Student: The target is a bacterial muconolactone isomerase domain-containing protein: MQLMIVGEHELGRWKEIREKVSRIFNQPPPGVRILHRYATLNGNLTFAIIEAEREEEVAKLMTELSAMSRYTVYPIYEVGEREQAEVVKEESFDSMHGPI

The starting nanobody, numbered sequentially along its chain, is: QVQLQESGGGLVQAGGSLRLSCAASGRTGIISTMGWFRQAPGKEREFVTAIATIGGSTNYADSVKGRFTISRDNAKNTAYLQMNSLKPEDTAVYYCAGTRYWSTTPAEDYAYWGQGTQVTVSS

Predicted complex (target, then binder):
């Protein structure tokens, strides 16, 4: 399952916790893979895209994070990006992607 | 746009049991945690228990640990509170609540509230 983890941080909170949060994401639970991580420039929102094999592994990650700030977890899927005319094209140079 | 509806409250003798239900409807996909709060006359609303929708993590107030059990049916978007070994001090209006935040306990984090159901425990 693919998930979006959104952190909502009170003023100044992100800079207090960001190193601890990074250590948690550097050693994720077994079966959890961290795909991308972002923060807004003012640190009021953070975003993580993860893949997880089982929900109990997600709960381990979220327990550590939620002790430090407020987090929401969204189940997500990748939105299709290929034009329909490309159905049979080779894996070659002509691949296109639309942003989500 | 989330509606919460409690049911199952009532009068019970001390030592008895009661099961509360909270059905969520509307845009329930934004709920990451469902929980129960209670308020006795003249007191502030207090946290009782909560369950996270992903992973099923639970939290309990110390005053109810071992006596109350929260569970959830995701297919029905319904949380249940099994209350055992009830005491007169459990007498309160019990409120179902919902939040977008994962496994949080402060009442100010909960945006969605039911209308409450009365639980009365007699001696």
């Amino acid at each position: 399952m693919q998930l979006m983890i959104v952190g909502e941080h009170e003023l100044g909170r992100w800079k207090e916790i960001r190193e601890k949060v990074s250590r948690i994401f550097n050693q994720p639970p077994p079966g959890v893979r961290i795909l991308h991580r972002y923060a807004t420039l003012n640190g009021n929102l953070t975003f993580a895209i993860i893949e997880a094999e089982r929900e109990e592994e997600v709960a381990k990650l979220m327990t550590e994070l939620s002790a430090m700030s407020r987090y929401t977890v969204y189940p997500i899927y990748e939105v299709g990006e290929r034009e329909q005319a490309e159905v049979v094209k080779e894996e070659s140079f002509d691949s296109m992607h639309g942003p989500i | 746009q989330v509606q919460l509806q409690e049911s199952g409250g009532g009068l019970v003798q001390a030592g008895g049991s009661l099961r509360l239900s909270c059905a969520a409807s509307g845009r329930t996909g934004i709920i990451s945690t469902m929980g129960w709060f209670r308020q006795a006359p003249g007191k502030e609303r207090e946290f009782v228990t909560a369950i996270a929708t992903i992973g099923g993590s639970t939290n309990y107030a110390d005053s109810v640990k071992g006596r109350f059990t929260i569970s959830r049916d995701n297919a029905k978007n319904t949380a249940y509170l099994q209350m055992n070994s009830l005491k007169p001090e459990d007498t309160a209006v019990y409120y179902c609540a919902g939040t977008r935040y994962w496994s949080t306990t402060p009442a100010e984090d909960y945006a969605y509230w039911g209308q409450g159901t009365q639980v009365t425990v007699s001696s």

Tutor: Nothing here is measured in a lab; every structure and every effect comes from computational prediction.

Student: What does W102F/D109E do in the binder's CDR3?

Tutor: This mutant is predicted to bind worse, so the starting design remains the current lead. Trp102 lies against the target's helical residues Ala59, Met62 and Thr63 and strand residue Val73. In a shifted pose, Phe102 loses Thr63, Val73 and a backbone hydrogen bond to Ser66. Glu109 preserves Asp109's salt bridge to the target's Arg70. The smaller ring may cover the site less well, though the replacements aren't separated.

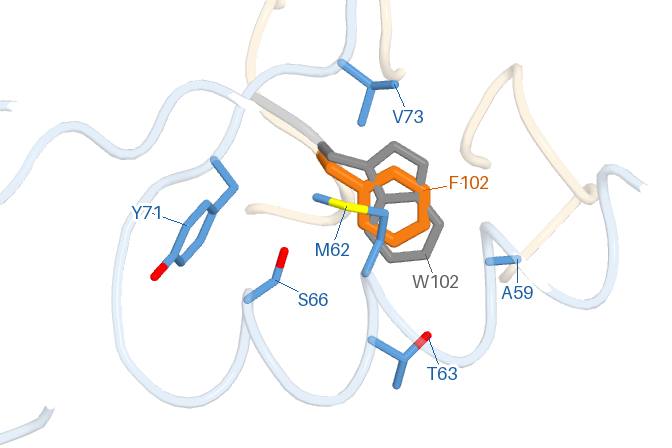
W102F is shown near the target's Ala59, Met62, Thr63 and Val73, with the old side chain gray, the new one orange and target residues blue. These views use one predicted model apiece and draw its polar contacts as dashes; the discussion ignores those that don't recur across predictions.

Student: What about G55T/P106L?

Tutor: Predicted affinity falls sharply. Gly55 in CDR2 hydrogen-bonds through its backbone to the target's Glu55. Thr55 loses that bond and leans on Val58, while the pose moves and the binder's Ile54 trades Val58 for Pro75. Position 106 in CDR3 only grazes Arg70 either way. Glycine's flexibility may be what lets this loop sit properly.

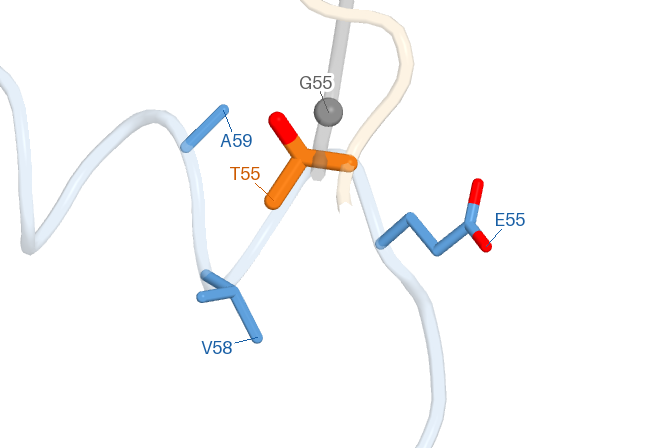
G55T is shown with the target's Glu55, Val58 and Ala59.

Student: And S32N/P106L?

Tutor: It is predicted to bind better and becomes the current lead. Ser32 in CDR1 only brushes the target's Thr72 and Val73. With the pose adjusted, Asn32 rests against both and hydrogen-bonds to Val73's backbone, while Leu106 makes no lasting contact. An amide suits the exposed backbone of a strand, so Asn32 is the likelier contributor, though it isn't isolated.

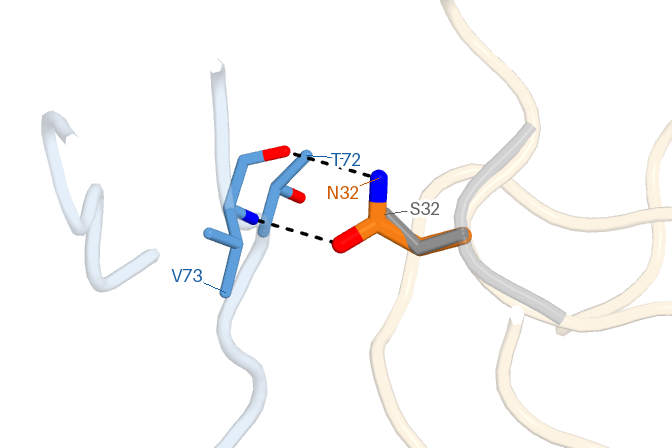
S32N is shown beside the target's Thr72 and Val73, with the old binder laid onto the new pose.

Student: How does N32F/Y101Q fare?

Tutor: It is expected to hurt badly, and no reliable complex emerges. Phenylalanine's side chain cannot make Asn32's hydrogen bond. In CDR3, Tyr101 hydrogen-bonds to the target's Glu8 and lies against Glu8 and Arg70; glutamine is polar but lacks that flat ring. Either loss could matter.

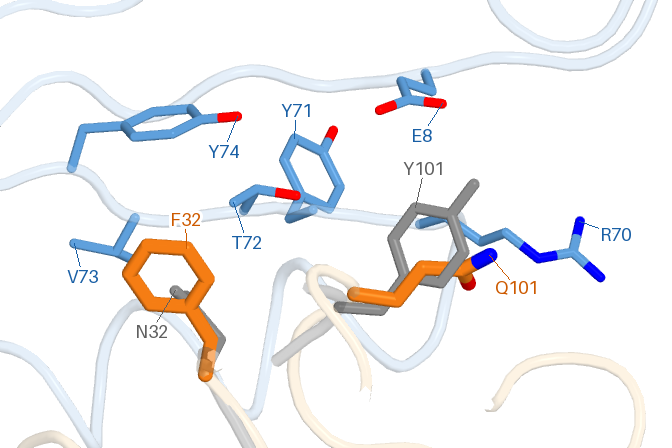
N32F/Y101Q is laid onto the earlier pose near the target's Glu8, Arg70, Thr72 and Val73.

Student: What happens with R27L/T53E?

Tutor: Predicted binding gets much worse, with no dependable pose. Arg27 in CDR1 has no stable target contact, and Thr53 in CDR2 only skims the target's Glu55. A new negative charge might repel Glu55, but these sparse contacts don't really explain the result.

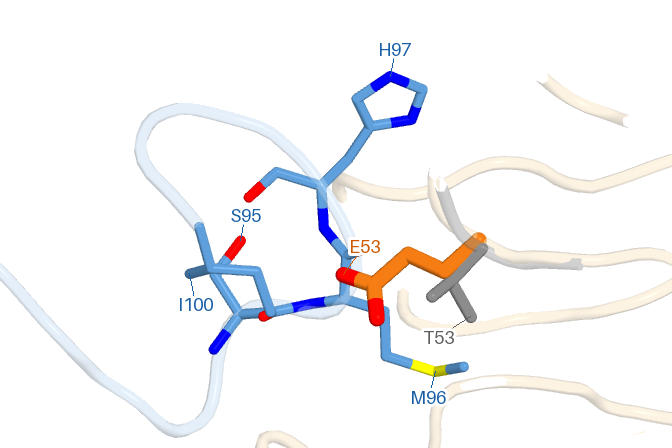
T53E is laid onto the earlier pose, with the target's Ser95, Met96, His97 and Ile100.

Student: And T104S/A107E in CDR3?

Tutor: Predicted affinity rises, and both replacements join the current lead. Neither position touches the target consistently, before or after, so contacts offer no explanation. An effect on the loop's shape is possible.

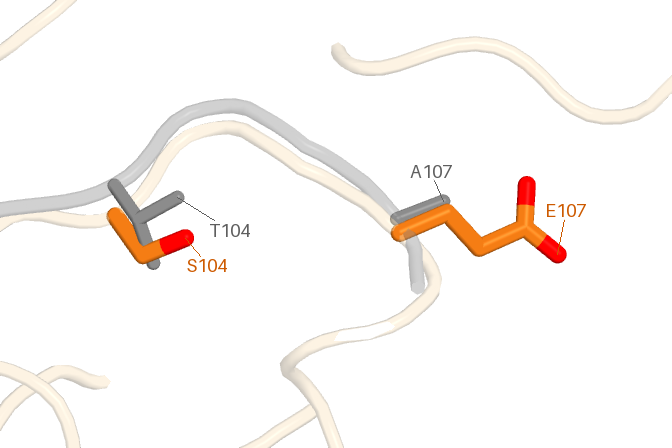
T104S/A107E is shown, with no target residue close enough to draw.

Student: What does T53R/R100K do?

Tutor: This mutant is predicted to bind far worse and finds no convincing pose. Arg100 in CDR3 forms a salt bridge with the target's Glu8 and a backbone hydrogen bond to Thr72. Lysine keeps the charge but lacks arginine's broad, forked tip, which pairs well with a carboxylate. Arg53 also adds bulk where threonine only skimmed Glu55, so the cause is uncertain.

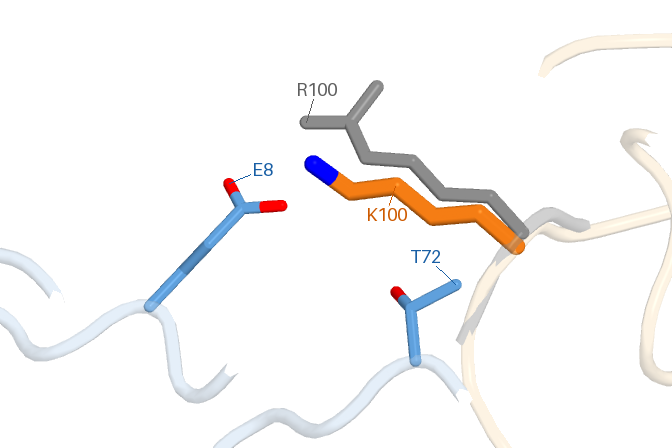
R100K is laid onto the earlier pose beside the target's Glu8 and Thr72.

Student: How about Y101F/D109Y?

Tutor: The pair is expected to hurt greatly, leaving the placement unresolved. Phe101 lacks the hydroxyl that tyrosine offers the target's Glu8, and Tyr109 lacks the charge that Asp109 pairs with Arg70. Both remove a polar partner for a charged strand residue, which plausibly explains the drop.

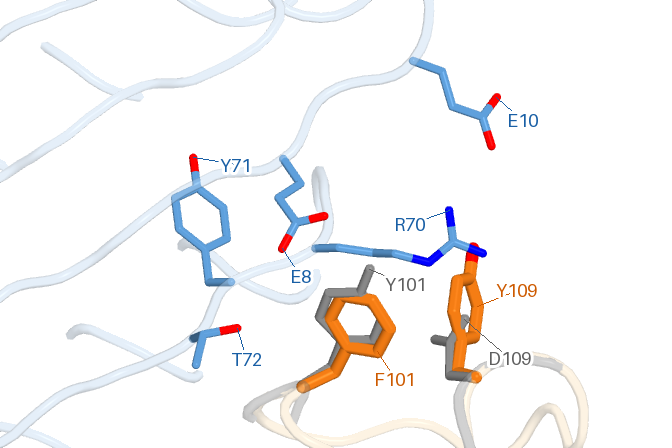
Y101F/D109Y is laid onto the earlier pose near the target's Glu8, Glu10 and Arg70.

Student: And N32T/Y101Q?

Tutor: Predicted affinity drops steeply, with no trustworthy pose. Threonine is polar but may be too short to reach the target's Val73 backbone as Asn32 does. Gln101 again removes the ring from Glu8 and Arg70. Both mutants carrying it fare badly, but both also lose Asn32.

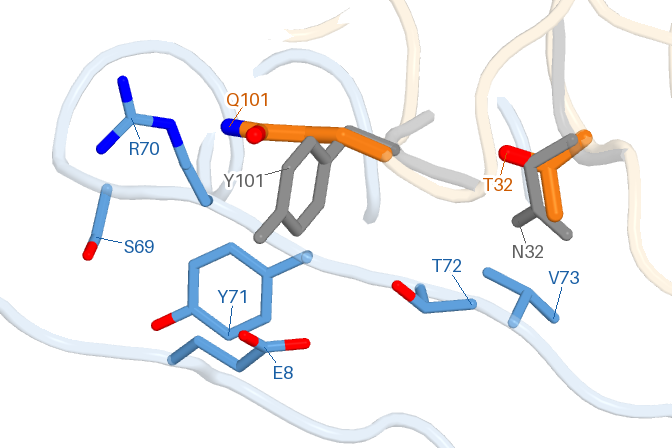
N32T/Y101Q is laid onto the earlier pose near the target's Glu8, Arg70, Thr72 and Val73.

Student: What comes of W102Q/D109Y?

Tutor: Much weaker binding is predicted, and the complex is poorly defined. Glutamine offers little of the hydrophobic surface that Trp102 spreads over the target's Ala59, Met62, Thr63 and Val73. Tyr109 also gives up the charge pairing with Arg70, so separate parts of the interface probably suffer together.

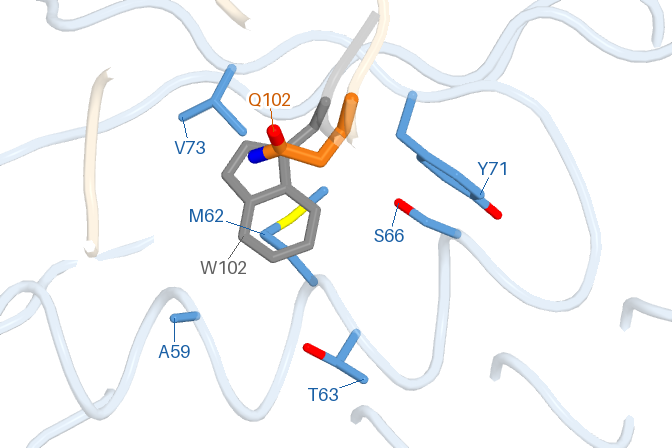
W102Q is laid onto the earlier pose among the target's Ala59, Met62, Thr63 and Val73.

Student: What about T53I/Y101K?

Tutor: It is expected to hurt severely, with no credible pose. Lys101 could in principle pair with the target's Glu8, but it discards tyrosine's ring and brings positive charge toward Arg70. Ile53 removes a hydroxyl from a position with little contact, and its share is unclear.

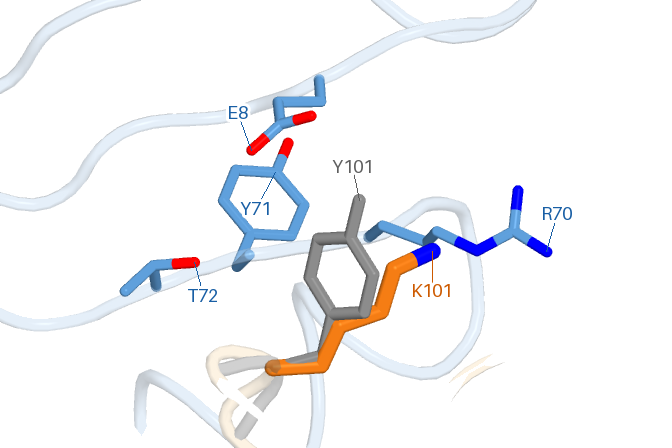
Y101K is laid onto the earlier pose beside the target's Glu8 and Arg70.

Student: And I54R/G55R in CDR2?

Tutor: Predicted affinity falls a long way, and no pose is well supported. Ile54 nestles against the target's Glu55, Val58 and Val73, a largely hydrophobic spot, with Gly55 bonding to Glu55 alongside. Arginines might seem attractive near a glutamate, but they probably crowd this close fit.

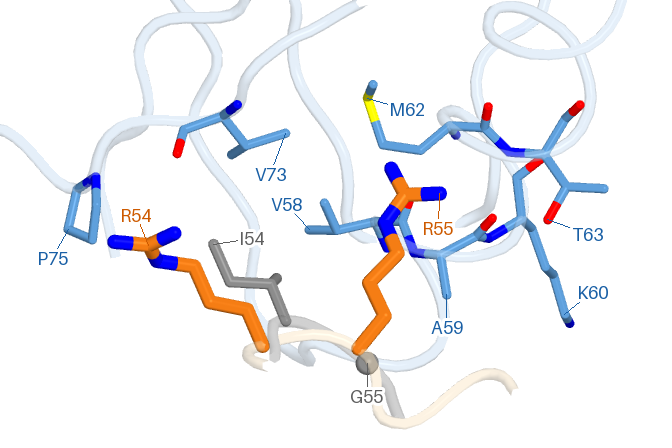
I54R/G55R is laid onto the earlier pose near the target's Val58, Ala59, Val73 and Pro75.

Student: How does R100T/W102S do?

Tutor: It is predicted to bind much worse, without a settled pose. Thr100 cannot form a salt bridge with the target's Glu8, and Ser102 is too small to cover the helix around Met62. Trp102 also pairs backbone to backbone with Tyr71; serine could do that in principle, but the side chains probably help hold the loop there.

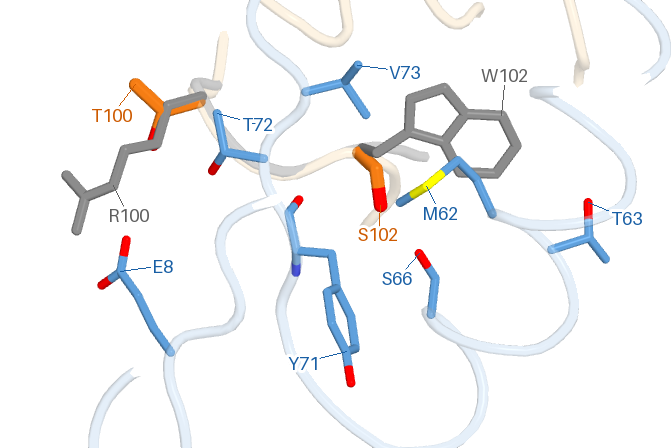
R100T/W102S is laid onto the earlier pose near the target's Glu8, Met62, Thr63 and Tyr71.

Student: What if the replacements are R100L/Y101R?

Tutor: Predicted affinity falls heavily. Leu100 loses the links to the target's Glu8 and Thr72, only brushing Thr72 and Val73. Arg101 takes over the Glu8 salt bridge but sits close to the like-charged Arg70. Trp102 also loses its packing on Thr63, and Asp109 its packing on Arg70. Where the positive charge sits seems to matter.

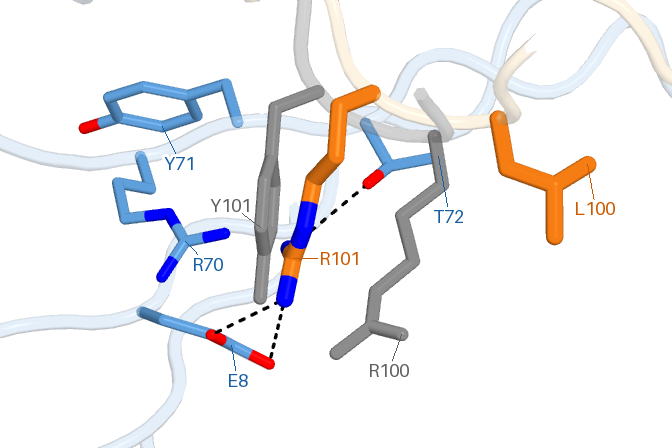
R100L/Y101R is shown with the target's Glu8, Arg70, Tyr71 and Thr72.

Student: And S57I/S103G?

Tutor: This pair is expected to help, and it is carried forward as the current lead. Ser57 in CDR2 hardly reaches the target's Ala59 and Thr63, whereas Ile57 settles against Ala59, a natural hydrophobic match. Position 103 in CDR3 has no persistent contact either way. Glycine might ease the loop beside Trp102, so the gain can't be assigned to isoleucine alone.

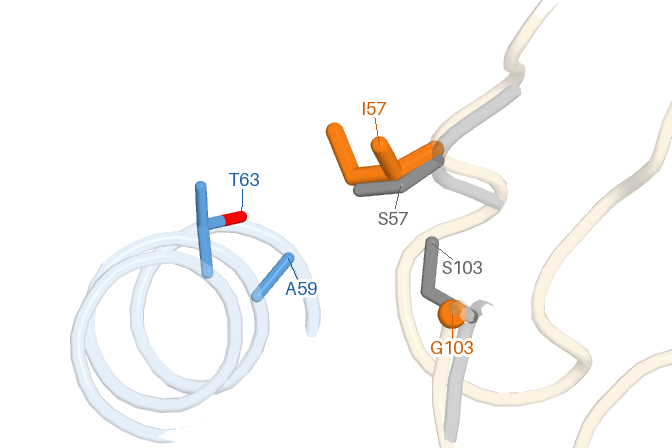
S57I/S103G is shown with the target's Ala59 and Thr63.

Student: What does G55S/W102G do?

Tutor: Binding is predicted to be far worse, and the placement becomes unreliable. Gly102 removes the whole side chain that covers the target's Ala59, Met62 and Thr63. Ser55 may also disturb the backbone bond to Glu55, although its effect can't be separated from so large a loss.

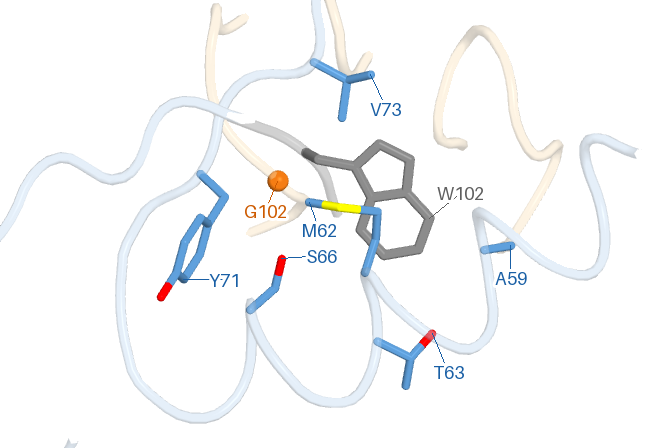
W102G is laid onto the earlier pose near the target's Ala59, Met62, Thr63 and Ser66.

Student: How about R100H/W102V?

Tutor: A large fall in affinity is predicted. His100 keeps the backbone bond to the target's Thr72 but loses the Glu8 salt bridge. Val102 keeps the backbone pairing with Tyr71, yet leaves the helix for Tyr71, Thr72 and Val73. As the pose moves, the binder's Ile30, Asn32 and Ile54 lose packing on Tyr74, Thr72 and Glu55, respectively. Those backbone bonds apparently aren't enough.

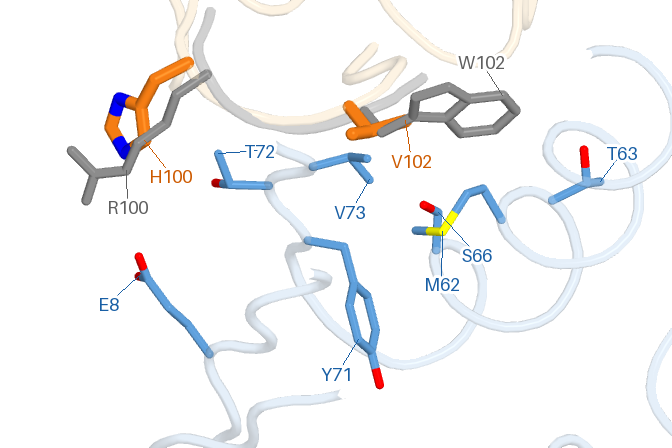
R100H/W102V is shown near the target's Glu8, Met62, Tyr71 and Thr72.

Student: And N32L/W102F?

Tutor: It is predicted to bind far worse. Here Phe102 retains tryptophan's contacts, including Thr63 and Ser66. Leu32 lies against the target's Thr72 and Val73 but loses the hydrogen bond to Val73's backbone, and the binder's Ile30 slips off Tyr74. That points toward position 32, though both mutants containing Phe102 trail their leads, so it may contribute too.

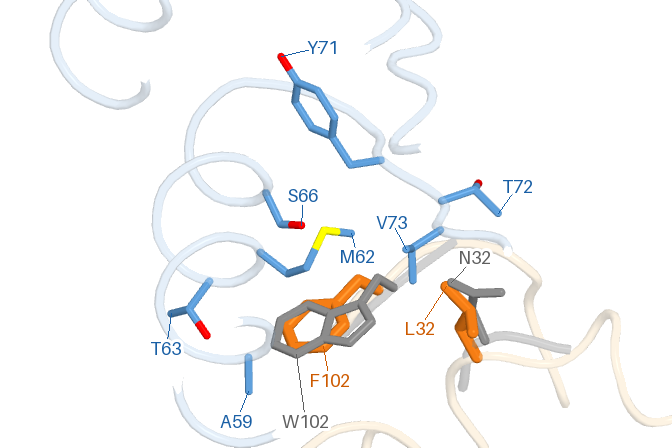
N32L/W102F is shown near the target's Met62, Thr63, Thr72 and Val73.

Student: Which design is best overall?

Tutor: The current lead, carrying S32N/S57I/S103G/T104S/P106L/A107E, is predicted to bind far better than the start, with a confidently modelled interface. Its sequence is: QVQLQESGGGLVQAGGSLRLSCAASGRTGIINTMGWFRQAPGKEREFVTAIATIGGITNYADSVKGRFTISRDNAKNTAYLQMNSLKPEDTAVYYCAGTRYWGSTLEEDYAYWGQGTQVTVSS

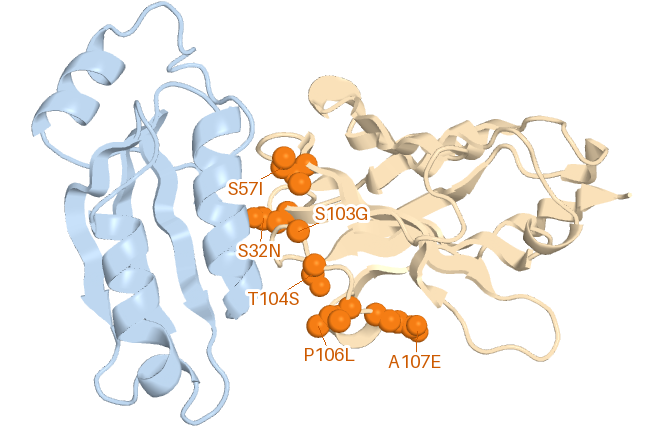
The final complex is shown with the target pale blue, the binder pale orange and side chains that differ from the start as orange spheres.

Student: What does this target want from a binder?

Tutor: The predictions favor matched polar partners along its strands: the binder's Arg100 and Tyr101 for the target's Glu8, Asp109 for Arg70, and Asn32 for Val73's backbone. On the helix they favor hydrophobic cover, with the large ring of Trp102 over Ala59, Met62 and Thr63, Ile57 on Ala59, and Ile54 reaching from Val58 across to Val73. Gly55 supplies a backbone bond to Glu55, and Ile30 rests on Tyr74.

They disfavor shrinking position 102, replacing Arg100 or Tyr101, removing the acid at 109, putting hydrophobic side chains at 32, and altering positions 53 to 55 in the ways tried. Room for change appears at 57 and at the CDR3 positions facing away from the contacts, 103, 104, 106 and 107. Because the replacements come in pairs, each single-position preference remains an inference.